A glutamate on one of the target's helices lies where the heavy and light chains of this antibody Fv meet, with acidic residues and a hydrophobic patch nearby. The target is the Halobacterial output domain-containing protein from Halococcoides cellulosivorans, possibly just one domain of it.

Target: MAPSTAVVETVAYATDRDPTTLDPLYEAIDPDALDRLIRSSADRSAEAVVRFSYLDCTITVRADGTVVVDR

Starting Fv: VH: EVKLEESGGGLVQPGGSMKLSCVASRFPLELLSINWVRQSPEKGLEWVAQINTAVKGLATHYAESVKGRFTISRDDSKSSVYLQMNNLRAEDTGIYYCTGPFGRNWGQGTLVTVSA VL: DIVMTQAAPSVPVTPGESVSISCRSSKSLLDSNGYTKLYWFLQRPGQSPQLLIYRASNRASGVPDRFSGSGSGTAFTLRISRVEAEDVGVYYCMQTLEFPYTFGAGTKLELK

Co-folded model of the target and the binder:
Amino acid sequence: MAPSTAVVETVAYATDRDPTTLDPLYEAIDPDALDRLIRSSADRSAEAVVRFSYLDCTITVRADGTVVVDR
Amino acid sequence: EVKLEESGGGLVQPGGSMKLSCVASRFPLELLSINWVRQSPEKGLEWVAQINTAVKGLATHYAESVKGRFTISRDDSKSSVYLQMNNLRAEDTGIYYCTGPFGRNWGQGTLVTVSA
Amino acid sequence: DIVMTQAAPSVPVTPGESVSISCRSSKSLLDSNGYTKLYWFLQRPGQSPQLLIYRASNRASGVPDRFSGSGSGTAFTLRISRVEAEDVGVYYCMQTLEFPYTFGAGTKLELK
Repeated sequence: MAPSTAVVETVAYATDRDPTTLDPLYEAIDPDALDRLIRSSADRSAEAVVRFSYLDCTITVRADGTVVVDR
Repeated sequence: EVKLEESGGGLVQPGGSMKLSCVASRFPLELLSINWVRQSPEKGLEWVAQINTAVKGLATHYAESVKGRFTISRDDSKSSVYLQMNNLRAEDTGIYYCTGPFGRNWGQGTLVTVSA
Repeated sequence: DIVMTQAAPSVPVTPGESVSISCRSSKSLLDSNGYTKLYWFLQRPGQSPQLLIYRASNRASGVPDRFSGSGSGTAFTLRISRVEAEDVGVYYCMQTLEFPYTFGAGTKLELK
């Protein structure tokens, strides 16, 4: 699963919403650029962490593509 | 939250050139399209140029008033976006901001004064 | 180019009152995906503009719920309920449907 898709789906789950009704991620960041950045991470043990706000959540994306959502 | 910081403004004569820089910190610039927006008392807020991300081919767009004179560019390895301004005119005077997508984030601005 | 019109250059208000600021566009701002590409910004004295409302009606992160946006097509309204002193500044609308992106001339909110 692409990191950008994982962000949308994780936020949808955390907020009990349908993923198709959420605001588009590209209003905050370029989702294709996010996927490229995470795919190009060279060291899975050295976390490349991207952190940003989306739908009043704080989103963290790690180098291994895992997504953490804090409300 | 990305922090954007402009620099490079100052006083320049009509016909002169100037290069503005916008440095991003706290967030990978490569994830963001970046705009330049300027502000003057006469015209208010005026969008000037945009550069998209590398995955979108670094596509650029310009306001008609600056086409052919201004060039927007980016260097993601330096977390920087630039605005090269040539053949400056009095009407280019204003505060220049760099912004994230759709005006989501704004720097503090840098003043450009074009005066004889 | 899409012309954005804010007919009122200033609006006086007493703290605690509600106010509406209008913006009109020269063509519909509805895109092919059904999004209305209208954005509102506040510039407080001495500060850079900040995003308040994106896509006509969505509050940006951290924006108090006394700010609300409405409208569609070519006519848009920013409503501020229970105005506070910190709301003083100039409010701009912007369209992003087409390049060049264009702003309204701004509406200054002033306390009486």

All structures and binding outcomes here are computed, and none has been measured. Binder residues carry H: or L: and are numbered sequentially along each chain; target residues, such as that glutamate, E27, have no prefix. Each variant is built on and compared with the template, the best design so far.

The H:L32->E variant is predicted to associate far less readily than the template. The CDR-H1 leucine rests against I29, whereas the glutamate version finds no reliable pose. A carboxylate is probably unwelcome against a hydrophobic side chain, especially with D30 next door.

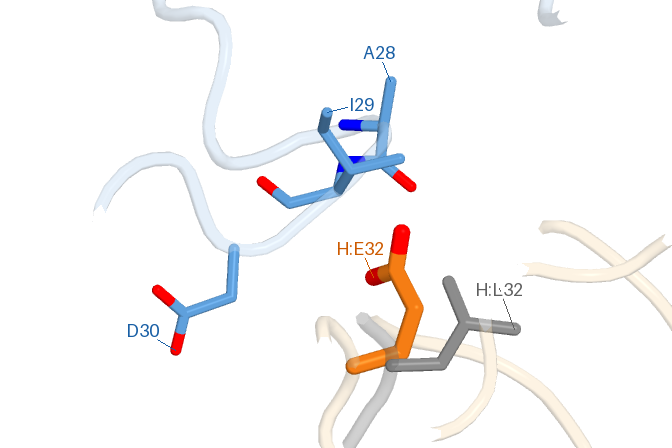
H:L32->E laid onto the template's pose near A28, I29 and D30, with the old side chain gray, the new one orange and target residues blue. The close-ups each come from a single predicted structure, whose polar contacts are dashed; the text counts only contacts that most of the models share.

When you put H:P28->D into CDR-H1, predicted affinity holds about level. The proline touches L37; the aspartate instead lies against V50 and hydrogen-bonds to the backbone of R51. Neighboring contacts come and go, and the trade seems to cancel out, so the template is unchanged.

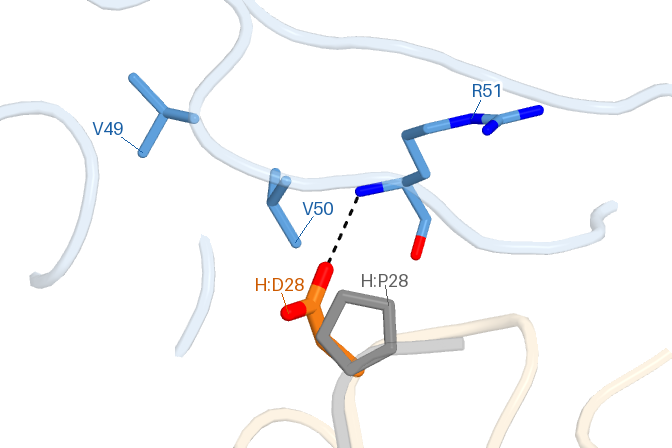
H:P28->D near V49, V50 and R51, with the old binder laid onto the new pose.

Given H:L31->I, modelled binding rises. Both isomers make a backbone hydrogen bond with D30 and contact A33, L34 and L37. Isoleucine reaches I29 in place of V50, and H:T53 picks up A33. Branching closer to the backbone may fit this hydrophobic patch better. This becomes the template.

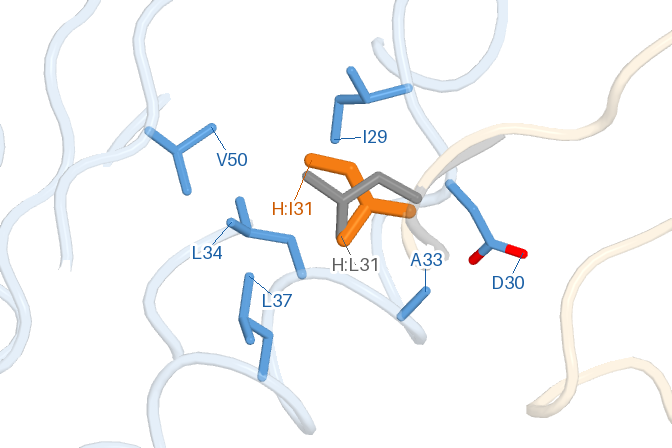
H:L31->I among I29, D30, A33, L34, L37 and V50.

It would seem that H:F27->W + L:R55->Y + L:S61->P leaves predicted affinity lower. The tryptophan keeps I29 and F52 but exchanges V50 for R51, bonding to its backbone. The tyrosine replaces salt bridges to D23 and E27 with a hydrogen bond to E27, and the proline only grazes D56. Elsewhere, H:I31 loses L37. No single substitution can be blamed, and the set is dropped.

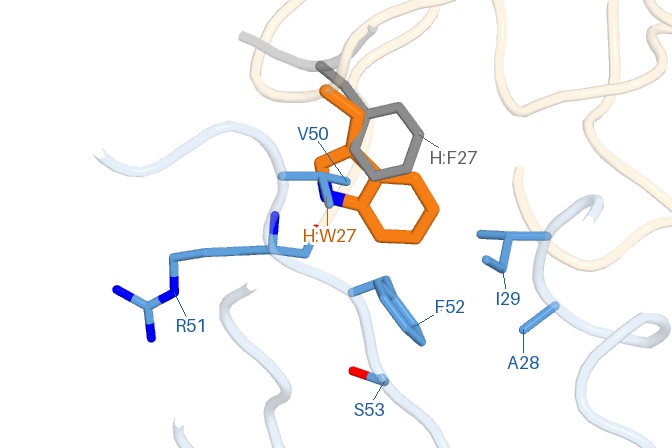
H:F27->W beside A28, I29 and V50 through S53.

If H:F27->W + H:P28->I + H:P101->Q is introduced, binding is expected to improve. This time the tryptophan moves from I29, V50 and F52 over to L37 and A48, while the isoleucine only skims the V50 strand. In CDR-H3, where proline hardly reached the target, glutamine hydrogen-bonds to the Y26 backbone and lies along E27, A28 and I29. That is a plausible source of the gain, but it is not isolated. All three enter the template.

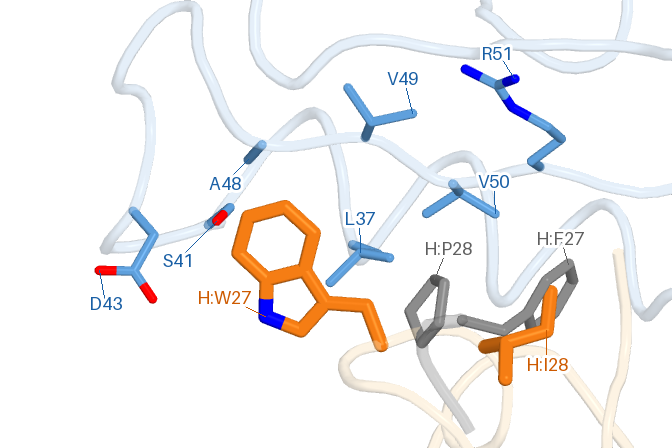
H:F27->W + H:P28->I near L37 and A48 through R51, with the old binder laid onto the new pose.

H:W27->F + H:I31->L + H:F102->A yields a binder predicted to grip much less firmly. The two reversions keep CDR-H1 on the hydrophobic patch, with phenylalanine back on I29 and V50 through F52. Alanine, however, gives up the ring's contact with Y26 and scarcely reaches E27. Losing that aromatic surface probably hurts, though the reversions may share the cost. The template stays.

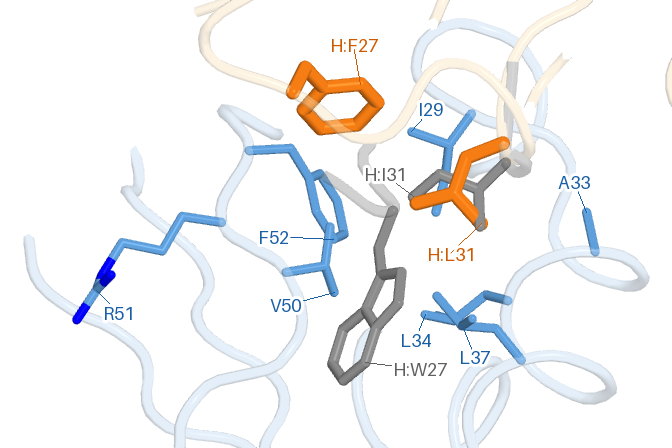
H:I31->L + H:W27->F near I29, A33, L34, L37, V50 and F52.

The L:R55->Y variant is predicted to associate more readily than the template. This CDR-L2 arginine forms salt bridges with D23 and E27. Tyrosine still contacts both, adds P24 and hydrogen-bonds to E27, while L:N58 gains a hydrogen bond to D23. Even beside two acids, a ring with a hydroxyl apparently serves better than a positive charge, perhaps because exposed salt bridges compete with water. The substitution, earlier part of an unsuccessful set, now joins the template on its own.

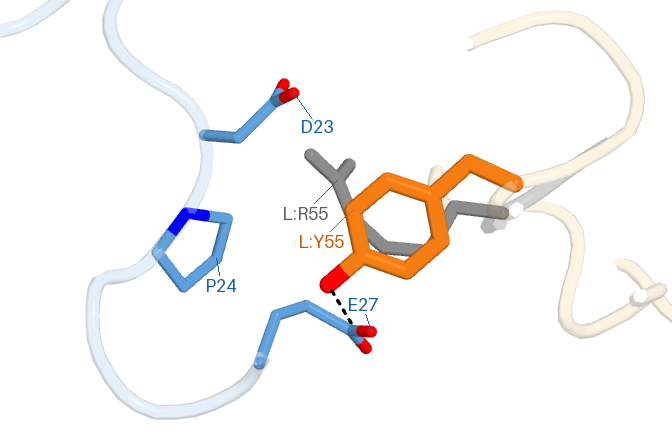
L:R55->Y against D23, P24 and E27.

When you put H:T53->S into CDR-H2, computed affinity falls sharply. Serine preserves the hydrogen bond to D30 but loses threonine's packing against D30 and A33. The methyl group seems to matter, filling space and possibly steadying the hydroxyl, so threonine stays.

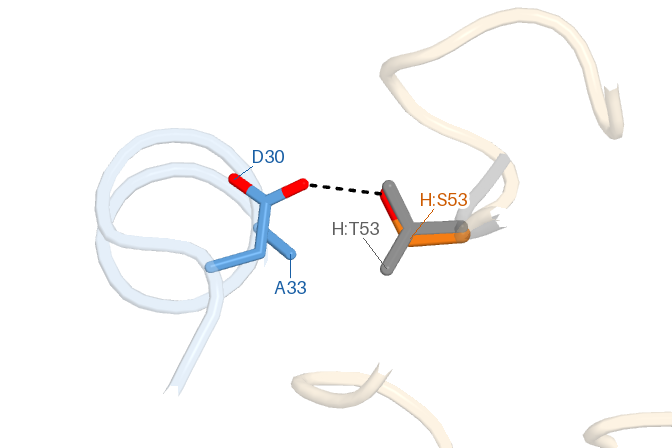
H:T53->S beside D30 and A33.

Given L:Y54->W, predicted binding drops steeply. This framework tyrosine both touches D23 and hydrogen-bonds to it. Tryptophan spreads farther, onto E27 and L55, but forfeits that bond, and the extra surface apparently does not compensate. It is not kept.

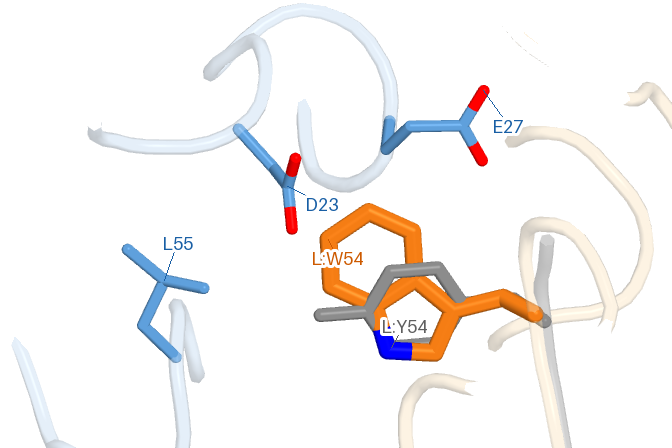
L:Y54->W near D23, E27 and L55.

It would seem that H:A54->V + H:F102->Y + L:Y39->W leaves modelled affinity much lower. Position H:54 remains at the fringe of R36, and H:Y102 covers Y26 and E27 as phenylalanine does. The conspicuous change is in CDR-L1, where L:Y39 hydrogen-bonds to E27 but tryptophan makes no lasting contact. The bonds from L:Y55 to E27 and L:N58 to D23 vanish too. Disruption around these acids is the likeliest explanation, though unproven, and the set is discarded.

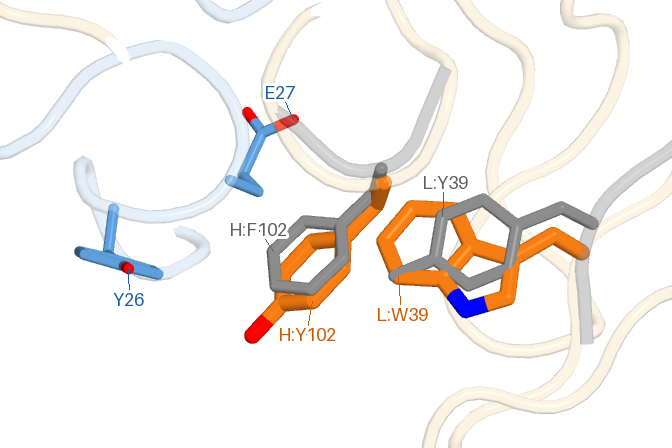
H:F102->Y + L:Y39->W around Y26 and E27.

If H:V55->R + H:F102->Y + H:R104->Q is introduced, binding is expected to weaken greatly. In the template, H:V55 sits against D32, A33 and R36, H:F102 covers Y26, and H:R104 forms a salt bridge with E27 and bonds to its backbone. The variant has no dependable pose. Arginine crowding R36 or the loss of charge near E27 could each contribute, but the effects cannot be separated. None carries forward.

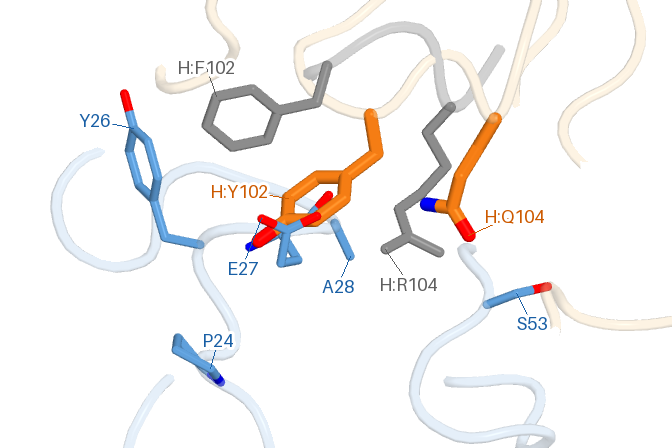
H:F102->Y + H:R104->Q laid onto the template's pose near P24, Y26, E27, A28 and S53.

H:K56->A yields a binder whose predicted grip is far looser. The CDR-H2 lysine pairs with both D30 and D32, and alanine reaches neither. H:W27 and H:I31 also slip off L37, suggesting that these salt bridges help seat the neighboring loop. Lysine stays.

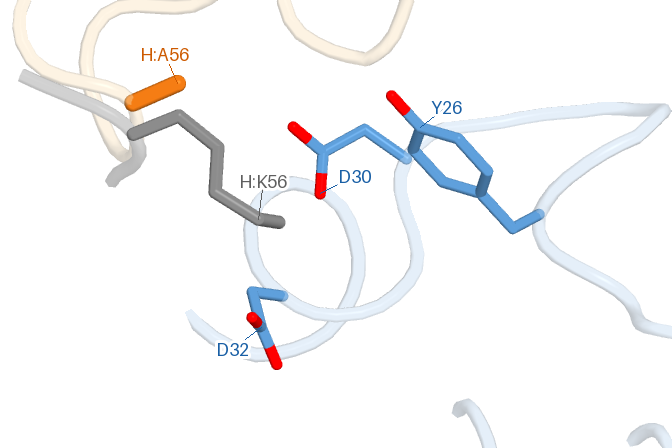
H:K56->A near Y26, D30 and D32.

The H:I31->E variant is predicted to associate far less readily, and it is rejected. Isoleucine nestles among I29, A33, L34, L37 and V50, while the glutamate version cannot be placed with confidence. Burying a charge there is presumably too costly.

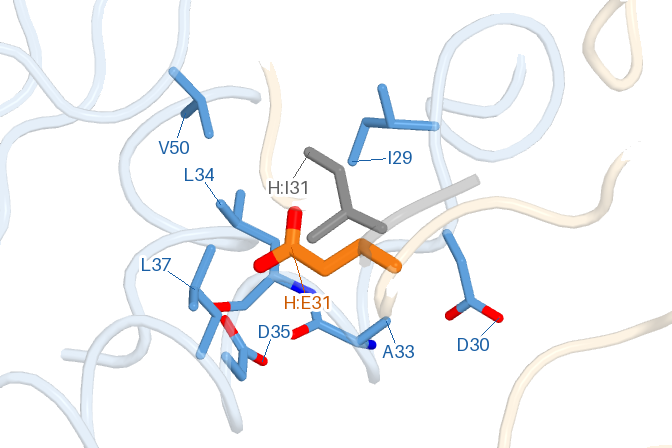
H:I31->E laid onto the template's pose among I29, D30, A33, L34, L37 and V50.

When you put L:A60->H into CDR-L2, predicted affinity is about unchanged. Neither side chain makes sustained contact with the target, which fits the lack of effect. The template keeps alanine.

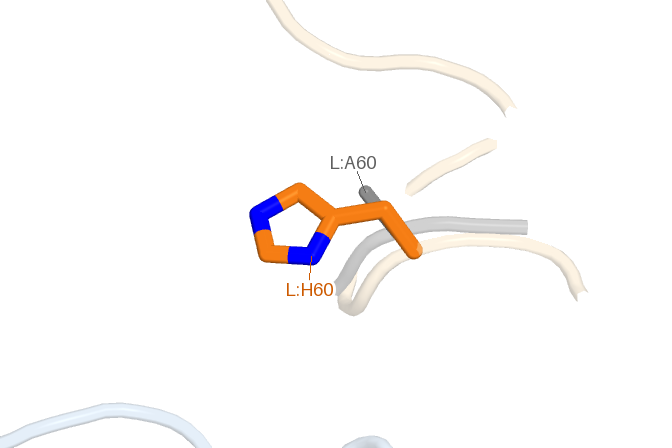
L:A60->H, with no target residue close enough to draw.

Given H:T53->R, computed binding drops heavily. Threonine's hydrogen bond and close fit against D30 and A33 give way to an uncertain pose. Arginine might look like a partner for D30, but it is probably too long for the space. With the serine result, this suggests a spot sized for threonine.

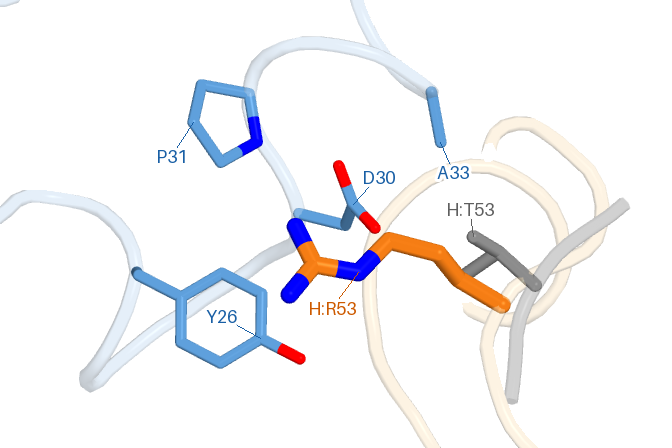
H:T53->R laid onto the template's pose near Y26, D30, P31 and A33.

The best design overall carries H:F27->W + H:P28->I + H:L31->I + H:P101->Q + L:R55->Y. It is predicted to bind far better than the starting Fv, with a confidently modelled interface.

Final Fv: VH: EVKLEESGGGLVQPGGSMKLSCVASRWILEILSINWVRQSPEKGLEWVAQINTAVKGLATHYAESVKGRFTISRDDSKSSVYLQMNNLRAEDTGIYYCTGQFGRNWGQGTLVTVSA VL: DIVMTQAAPSVPVTPGESVSISCRSSKSLLDSNGYTKLYWFLQRPGQSPQLLIYYASNRASGVPDRFSGSGSGTAFTLRISRVEAEDVGVYYCMQTLEFPYTFGAGTKLELK

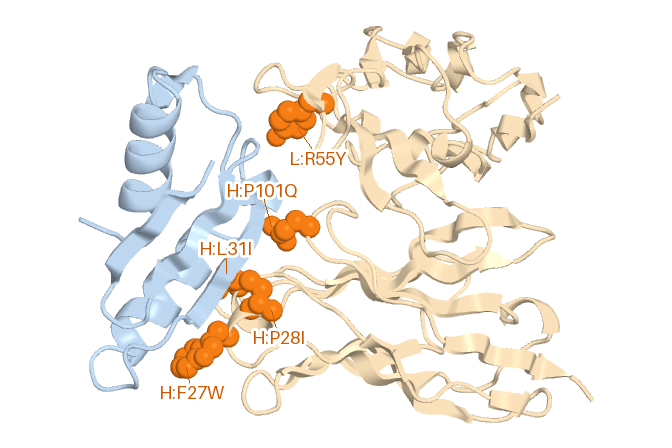
The whole final complex, target pale blue and binder pale orange, with side chains that differ from the start as orange spheres.

For this target, the predictions favor hydrophobic side chains over the patch formed by I29, A33, L34, L37 and V50, particularly H:I31 and H:L32, with H:W27 and H:I28 at its edge. At D30 and D32 they favor the compact hydroxyl and methyl of H:T53 and the positive charge of H:K56. Around D23 and E27 they favor hydrogen-bonding tyrosines at L:54 and L:55, and probably L:39. H:Q101, H:F102 and H:R104 complete the contact with Y26 through I29, although their individual contributions remain unresolved. The things to avoid are acids at H:31 or H:32, shrinking or lengthening H:T53, removing the H:K56 charge, and trading a tyrosine's hydrogen bond for tryptophan's bulk.